Editing an antibody Fv against a Pseudomonas rhodanese-like protein

The starting design is an antibody Fv that lays its heavy CDR3 across two loops of a Pseudomonas rhodanese-like domain-containing protein, with other CDRs gathered around. The structures are computed, and every outcome comes from a prediction rather than a bench measurement.

Target: MSERTFIQPNELKALMAHKEMLTIIDVRSPEEFAVGHVEGAINIPADHLQSHASQLAPGGTIVTVCNFGGQRSCGAADLLQASGFADVRPLSGGVKDWQAE

Starting design: VH: QVQLVQSGGGVVQPRRSLRLSCAASGFTFSDYNMHWVRQAPGKGLEWVAVILYDGSYKYYADSVKGRFTVSRDNSKNTLYLQMNSLRAEDTSVYYCARFPGFYNGLRDEERYRATWGQGTLVTVSS VL: QPVLTQPPSASGSPGQRVTISCSGSSSDFGSSYFNWYQQLPGTAPKLLIYSNNYRPSGVPDRFSGSKSGTSASLAISGLQSEDEAVYYCAAKVSPLSAIWVFGGGTKLTVL

Backbone model:
Amino acid sequence: MSERTFIQPNELKALMAHKEMLTIIDVRSPEEFAVGHVEGAINIPADHLQSHASQLAPGGTIVTVCNFGGQRSCGAADLLQASGFADVRPLSGGVKDWQAE
Amino acid sequence: QVQLVQSGGGVVQPRRSLRLSCAASGFTFSDYNMHWVRQAPGKGLEWVAVILYDGSYKYYADSVKGRFTVSRDNSKNTLYLQMNSLRAEDTSVYYCARFPGFYNGLRDEERYRATWGQGTLVTVSS
Amino acid sequence: QPVLTQPPSASGSPGQRVTISCSGSSSDFGSSYFNWYQQLPGTAPKLLIYSNNYRPSGVPDRFSGSKSGTSASLAISGLQSEDEAVYYCAAKVSPLSAIWVFGGGTKLTVL
Repeated sequence: MSERTFIQPNELKALMAHKEMLTIIDVRSPEEFAVGHVEGAINIPADHLQSHASQLAPGGTIVTVCNFGGQRSCGAADLLQASGFADVRPLSGGVKDWQAE
Repeated sequence: QVQLVQSGGGVVQPRRSLRLSCAASGFTFSDYNMHWVRQAPGKGLEWVAVILYDGSYKYYADSVKGRFTVSRDNSKNTLYLQMNSLRAEDTSVYYCARFPGFYNGLRDEERYRATWGQGTLVTVSS
Repeated sequence: QPVLTQPPSASGSPGQRVTISCSGSSSDFGSSYFNWYQQLPGTAPKLLIYSNNYRPSGVPDRFSGSKSGTSASLAISGLQSEDEAVYYCAAKVSPLSAIWVFGGGTKLTVL
């Protein structure tokens, strides 16, 4: 059984500065995404994630994002790990903490 | 086609300096991070340095930190390695390389295309 | 100092399957993606596998890669005489680091 590792906002900012080997997936609804989201995130609602997994780059770190780092982003991370992605981490505190920064 | 063509090697005495160049063609150079990797005679590969696509950050192996400086001129599609305070253990074939990589997370076969330069021998000898 | 460990040598007869291992500490490489390189004498390394198990265009499908935990493996099926080379694994030390490490290399002999 793998333990879940969250990514903290400062860690995500460091990965974004490298501009390589990073995918940010916002698993909220398109309406939520349109109101505000992490820069560079791709919106794939959680219930559509399985069917889009093959379109994602196969390497690097995948960060899943919801409003608070709760069940949608954790469930998305579990789904992607089960699909064969080695490093998938939900964003701690979600969009709400990211926007407070 | 994607190419990296190297120049600038040679024989130098210890504690002297040398600058290596790596000219890129066939891809948008300013979109990619660039690496230096070296290989001492009869030995394995050793990663040396990376410079980010825009030159904003540079990272080095401990063995060269403080002595080597990586740089790039995106207007000339050229990568450089300035090697100062050279030591006998720096004797190696030096390769410039574009590693597989991506940003924005979607599958893009061009970003996974790796290439290496032909290698440049640097010999540090008294 | 982060280290990736490979066996220094491997061998097989034509037609056989050979597996080359690569391992490192969980703290340094547990979430890393591994690349594999082939190097013939006097030439630059050639990428065989990226991101654990993906082949770039032009690499024969008898080369395959996998990762289990902190260990990566390169498998070569249907071994041919031209596969005699040195094989290196490589990985970034951590997702937050830009530092890369190569394994020490495995010299493959085709008997």

Numbering is sequential along each chain. At the centre, heavy F102 rests against target M21, L22, A57, G59 and G60. Heavy CDR1 and CDR2 meet target H18, K19 and E20, while the light chain reaches target L15 and P58 through G60. Each round is compared with the working design, the best so far, and edits carry forward only where I say so.

Round 1 pairs heavy R107K with light K92R. The original arginine shares a backbone hydrogen bond with target Q55 and leans on P58; the original lysine grazes target H18. Predicted binding is about the same. Heavy K107 keeps those contacts and bonds to target S54's backbone, and light R92 bonds to target H18. Both swaps preserve charge, which may be why little changes.

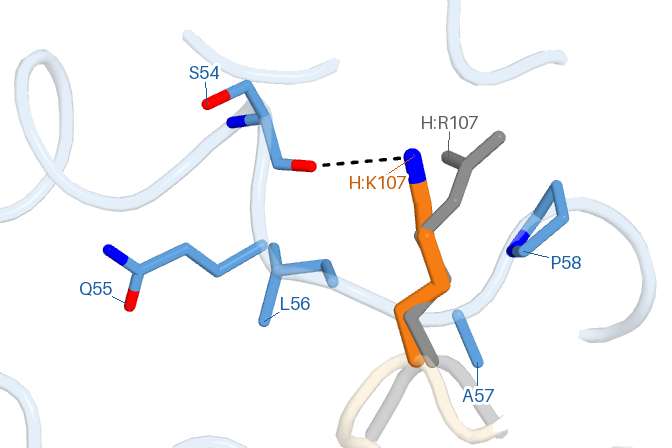
Heavy R107K, with the old side chain gray, the new one orange, and target S54 through P58 blue. Only one of the repeated predictions is pictured each time, with dashes for its possible hydrogen bonds; the text follows the consensus of the predictions, so the two can differ.

Round 2 makes light S31G, at a serine with no lasting target contact. Binding is predicted to stay roughly level. Glycine makes no steady contact either, although heavy N104 gains bonds to the backbone of target I24 and G40.

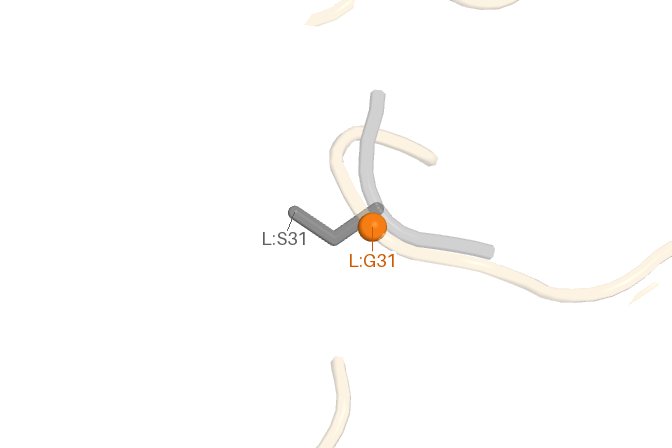
Light S31G, with the old binder laid onto the new pose and no target residue close enough to draw.

Round 3 combines heavy F102L and Y103F. Besides its central packing, F102 bonds backbone to backbone with target M21, while Y103 lies against target K19 and L22. The pair is predicted to weaken binding. The variant cannot be placed reliably, and this round alone cannot separate the edits.

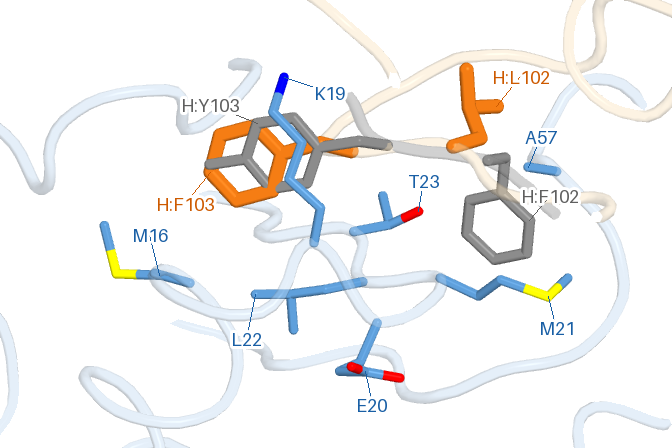
Heavy F102L and Y103F near target K19, M21, L22 and A57.

Round 4 tries light Y54N, where tyrosine rests on target P58. The prediction hardly moves. Asparagine still meets that proline, suggesting the contact does not need an aromatic ring.

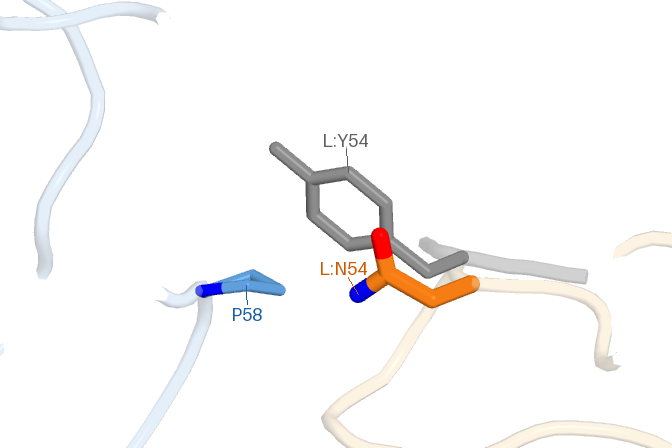
Light Y54N beside target P58.

Round 5 changes another tyrosine on target P58, through heavy Y112I. Predicted binding is essentially unchanged. Isoleucine loses the contact, but heavy F102 adds a backbone bond to target L22, possibly compensating.

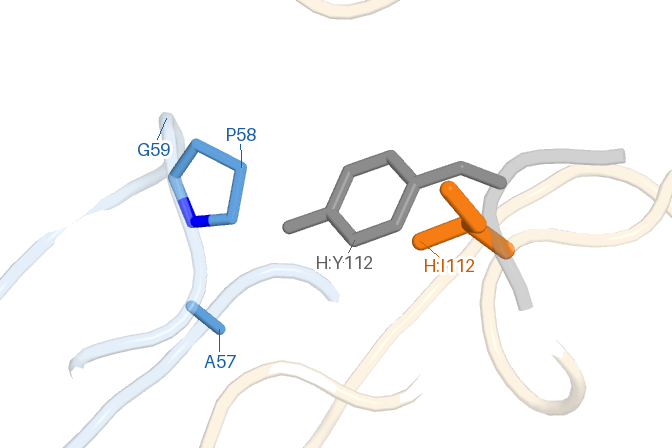
Heavy Y112I near target A57, P58 and G59.

Round 6 makes heavy F102L alone, replacing the ring between target M21, L22 and A57. This is predicted to diminish binding. No dependable pose emerges. Leucine is still hydrophobic, so the site probably favors phenylalanine's size or flat shape.

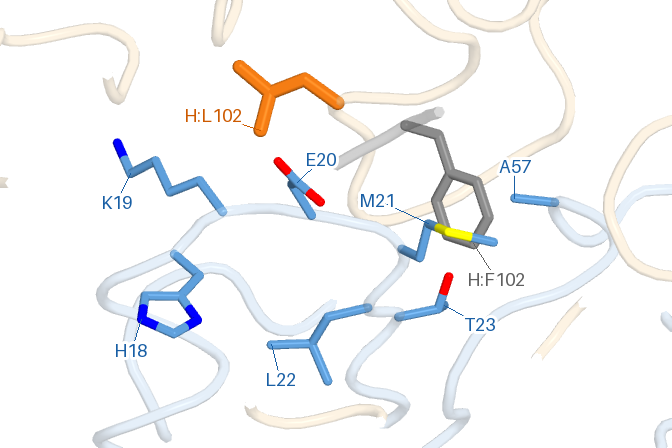
Heavy F102L among target M21, L22, T23 and A57.

Round 7 puts heavy F102R in that same site, with light Y54K at the tyrosine on target P58. Together they are predicted to weaken binding greatly. The pose is uncertain. A charge among nonpolar side chains is a plausible cause, though the lysine may contribute.

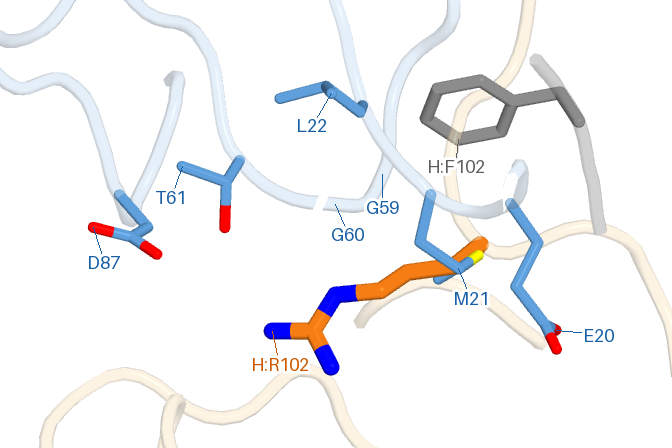
Heavy F102R, laid onto the earlier pose, near target M21, L22, G59 and G60.

Round 8 introduces heavy G105I, where glycine forms a backbone hydrogen bond with target A57. The edit is predicted to strengthen binding greatly, and it joins the working design. Isoleucine only brushes target T23, I42 and A57, and the old bond goes. However, heavy F102 gains a backbone bond to target L22, and heavy N104 packs against target I24 and bonds to its backbone. A branched residue may restrain the loop where glycine leaves it flexible. Similar bonds appear without benefit in earlier rounds, so they are unlikely to be the whole explanation.

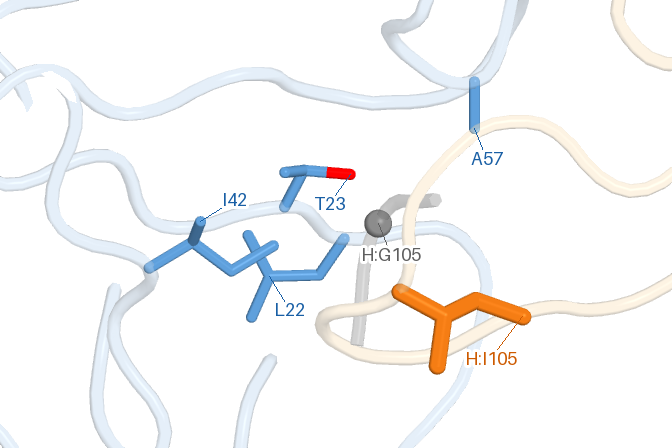
Heavy G105I beside target L22, T23, I42 and A57.

Round 9 tests heavy Y112V. The tyrosine now both covers target P58 and hydrogen bonds to its backbone. Valine is predicted to diminish binding. It holds no steady contact, probably being too short, and light K92 loses a bond to target H18. The tyrosine's added bond may explain why replacing it costs more than in round 5.

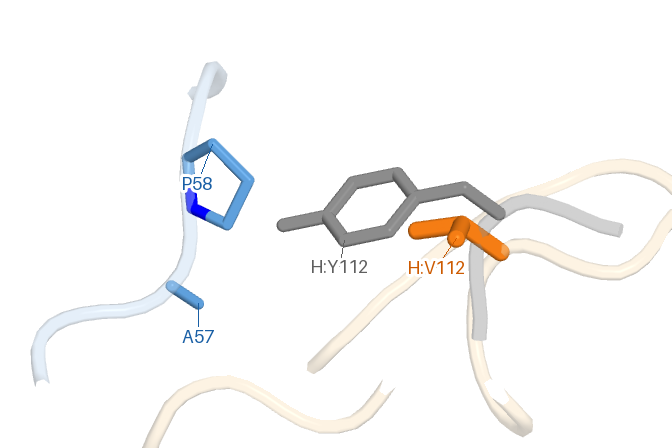
Heavy Y112V near target A57 and P58.

Round 10 brings heavy D54S, heavy N104Y and light L96G. D54 skims target K19, and L96 now sits on target A14. N104 bonds to the backbone of target L22, I24 and G40. A large drop in binding is predicted, with no trustworthy pose. Tyrosine may not fit the asparagine's hydrogen bond network, but no edit is isolated.

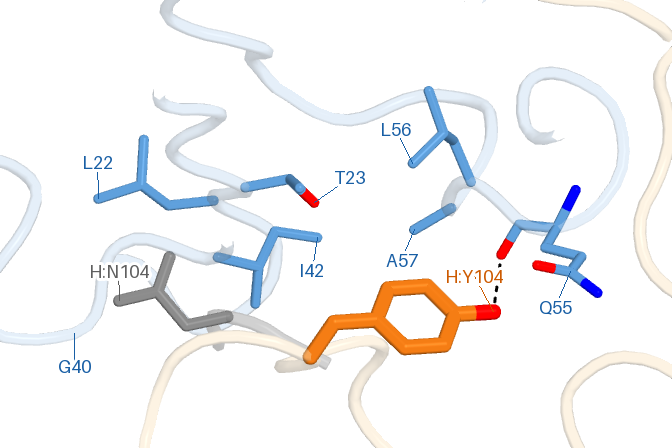
Heavy N104Y near target L22, T23, G40 and I42.

Round 11 makes heavy L52I and light L96Y, at leucines touching target H18 and A14 respectively. The pair is predicted to boost binding, and both are kept. Heavy I52 meets target H18 and K19. Light Y96 spreads over target E11, A14 and L15, hydrogen bonds to R89, and uses its backbone to bond to H18. A broad ring with a polar tip seems suited to this helix surface, though the isoleucine may share the credit.

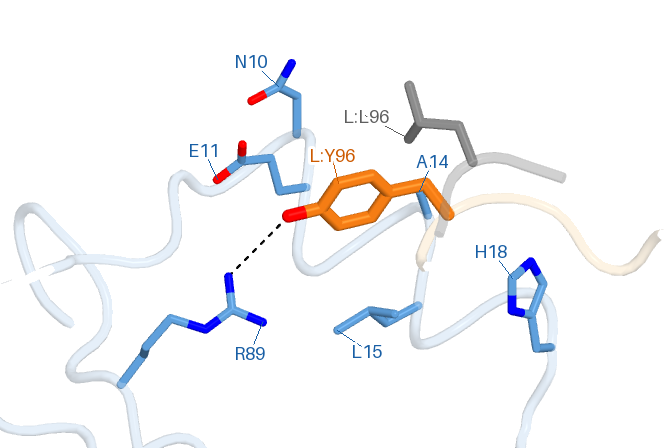
Light L96Y against target E11, A14, L15, H18 and R89.

Round 12 tries light A98I, where alanine touches target H18 and bonds to it through its backbone. Little change in binding is predicted. Isoleucine packs against target H18 and E20 but lacks that bond, perhaps an even trade.

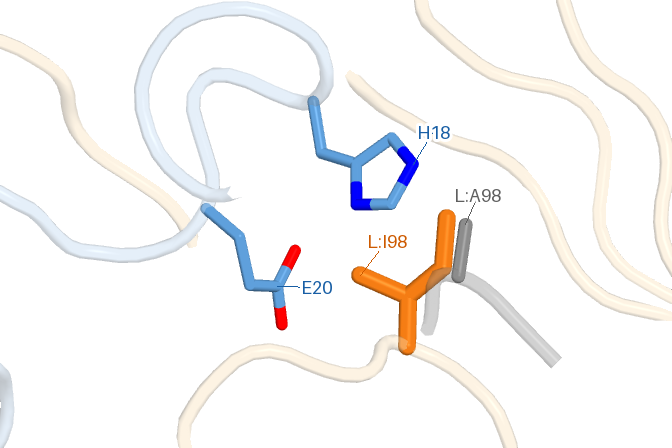
Light A98I beside target H18 and E20.

Round 13 combines heavy Y57D, heavy Y59R and light Y33P. These tyrosines respectively rest on target A17, graze target A17 and H18, and lie against target D87. The set is predicted to diminish binding sharply. Without a reliable pose the cause is unclear, although losing aromatic surface, adding charges and forcing proline into a loop could each hurt.

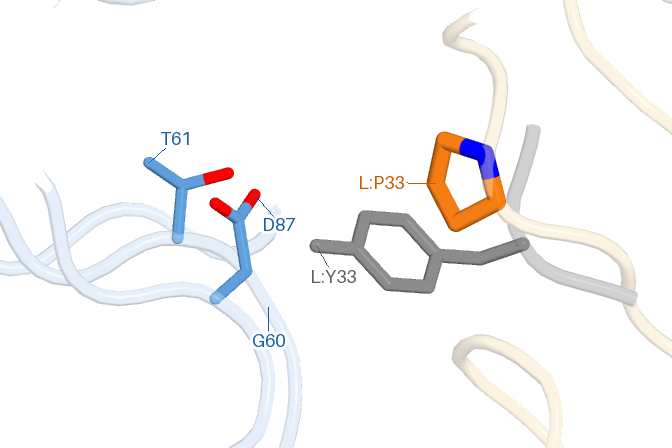
Light Y33P near target G60, T61 and D87.

Round 14 makes heavy G101K, at a glycine in faint contact with target M21. This single edit is predicted to weaken binding severely. The complex has no well-defined arrangement. There may be no room for lysine, or the loop may need glycine's backbone freedom to position heavy F102.

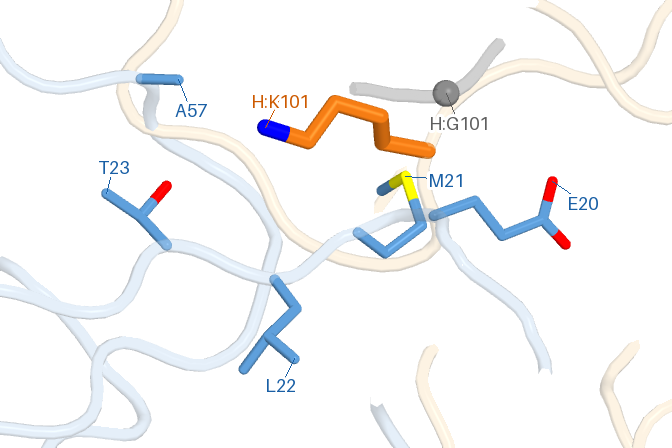
Heavy G101K, laid onto the earlier pose, near target E20, M21 and L22.

Round 15 pairs heavy Y112M with light K92R. The tyrosine packs and bonds at target P58, while the lysine now bonds to target H18 and forms a salt bridge with E20. Weaker binding is predicted. Methionine shifts to target A57, and arginine only skims target H18 and E20. Lost polar contacts at either site could be responsible, and the lysine has more to lose than in round 1.

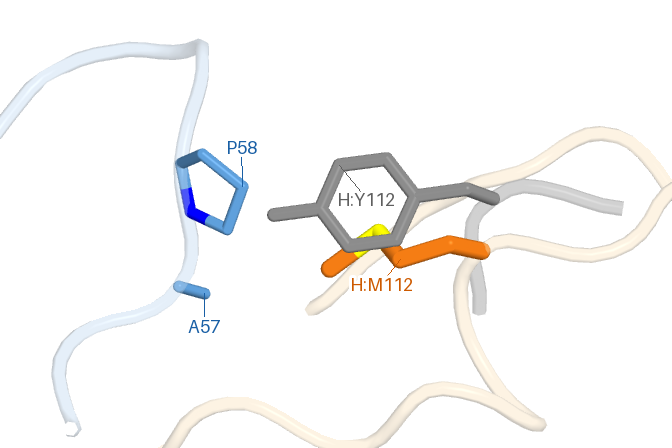
Heavy Y112M beside target A57 and P58.

Round 16 combines heavy F102H, at the ring on target M21, L22 and A57, with light Y96L, at the tyrosine spanning target E11, A14, L15 and R89. The edits are predicted to diminish binding. Histidine keeps the phenylalanine's contacts, but leucine merely brushes target A14 and H18, and light S51 lets go of target G59. That points toward the lost tyrosine, although histidine's polarity may also cost something.

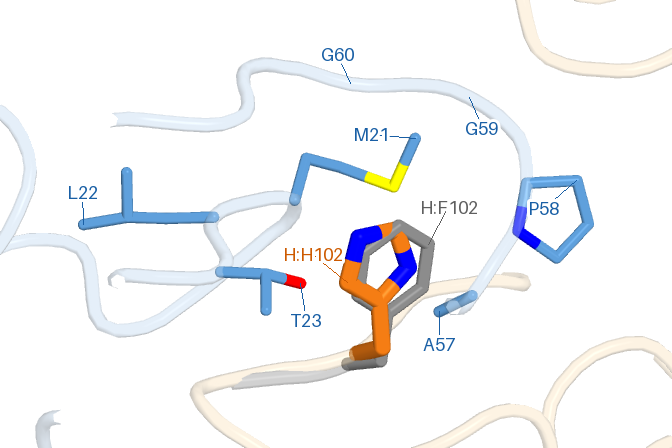
Heavy F102H among target M21, L22, A57 and G59.

Round 17 tests light Y33N, at the tyrosine on target D87. Predicted binding holds about steady. Asparagine just reaches target G59, heavy Y53 gains a bond to target K19, and light K92 loses its salt bridge. These shifts may cancel, and the ring appears dispensable.

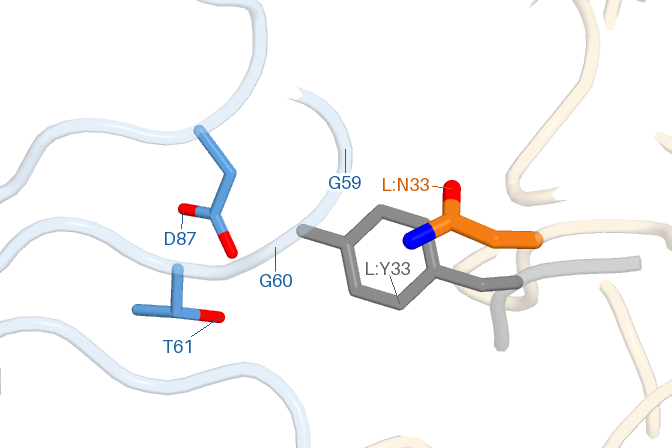
Light Y33N near target G59, G60, T61 and D87.

Round 18 makes heavy Y112L, heavy R113K and light A98I. Beforehand, Y112 holds target P58, R113 has no lasting target contact, and A98 meets target H18. The combination is predicted to strengthen binding, and all three are kept. Leucine stays on target P58 without the hydrogen bond, unlike the other replacements tried there. Heavy K113 remains uninvolved at the interface, light I98 packs against target H18 and E20, and light Y96 gains a bond to target E11. Since A98I alone changes little, the heavy edits probably contribute, separately or in concert with it.

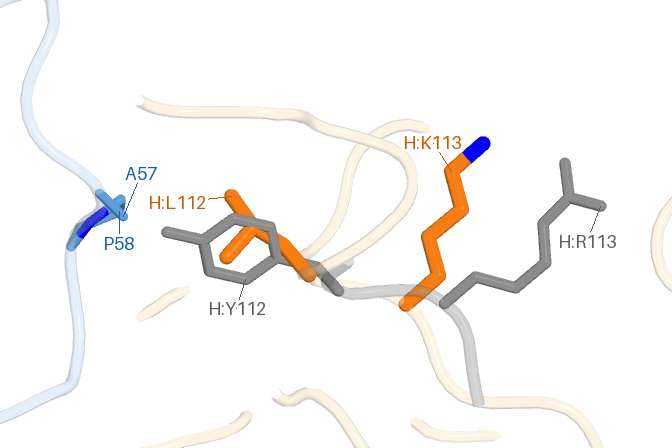
Heavy Y112L and R113K near target A57 and P58.

The best design overall carries heavy L52I, G105I, Y112L and R113K with light L96Y and A98I. It has a confidently modelled interface and is predicted to bind far more strongly than the start.

Final design: VH: QVQLVQSGGGVVQPRRSLRLSCAASGFTFSDYNMHWVRQAPGKGLEWVAVIIYDGSYKYYADSVKGRFTVSRDNSKNTLYLQMNSLRAEDTSVYYCARFPGFYNILRDEERLKATWGQGTLVTVSS VL: QPVLTQPPSASGSPGQRVTISCSGSSSDFGSSYFNWYQQLPGTAPKLLIYSNNYRPSGVPDRFSGSKSGTSASLAISGLQSEDEAVYYCAAKVSPYSIIWVFGGGTKLTVL

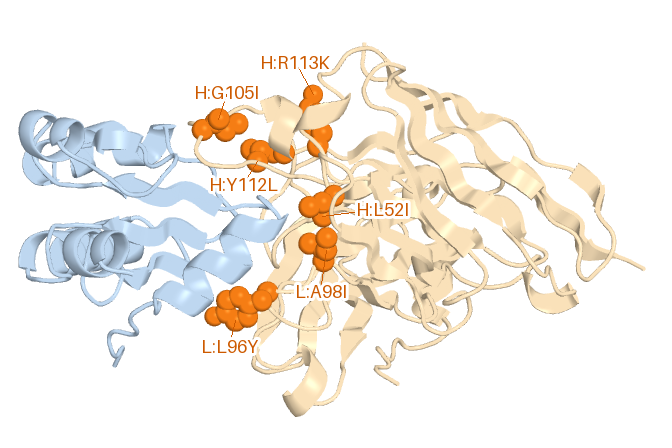
The whole final complex, with the target pale blue, the binder pale orange, and side chains that differ from the start as orange spheres.

The predictions favor a heavy CDR3 that grips the target's exposed backbone. That means phenylalanine at heavy 102 against target M21, L22 and A57, a small polar asparagine at heavy 104 bonding to target L22, I24 and G40, and arginine or lysine at heavy 107 beside target Q55. Isoleucine at heavy 105 gives the only gain traced to a single edit. Around this core, they favor tyrosine or leucine at heavy 112 on target P58, tyrosine at light 96 on target E11 and L15, and lysine at light 92 near target E20, though some of that evidence comes from combined edits.

They disfavor lysine at heavy 101, leucine and probably arginine at heavy 102, and a short valine at heavy 112. Light 33 and 54 are more forgiving, each accepting asparagine with little change in predicted binding.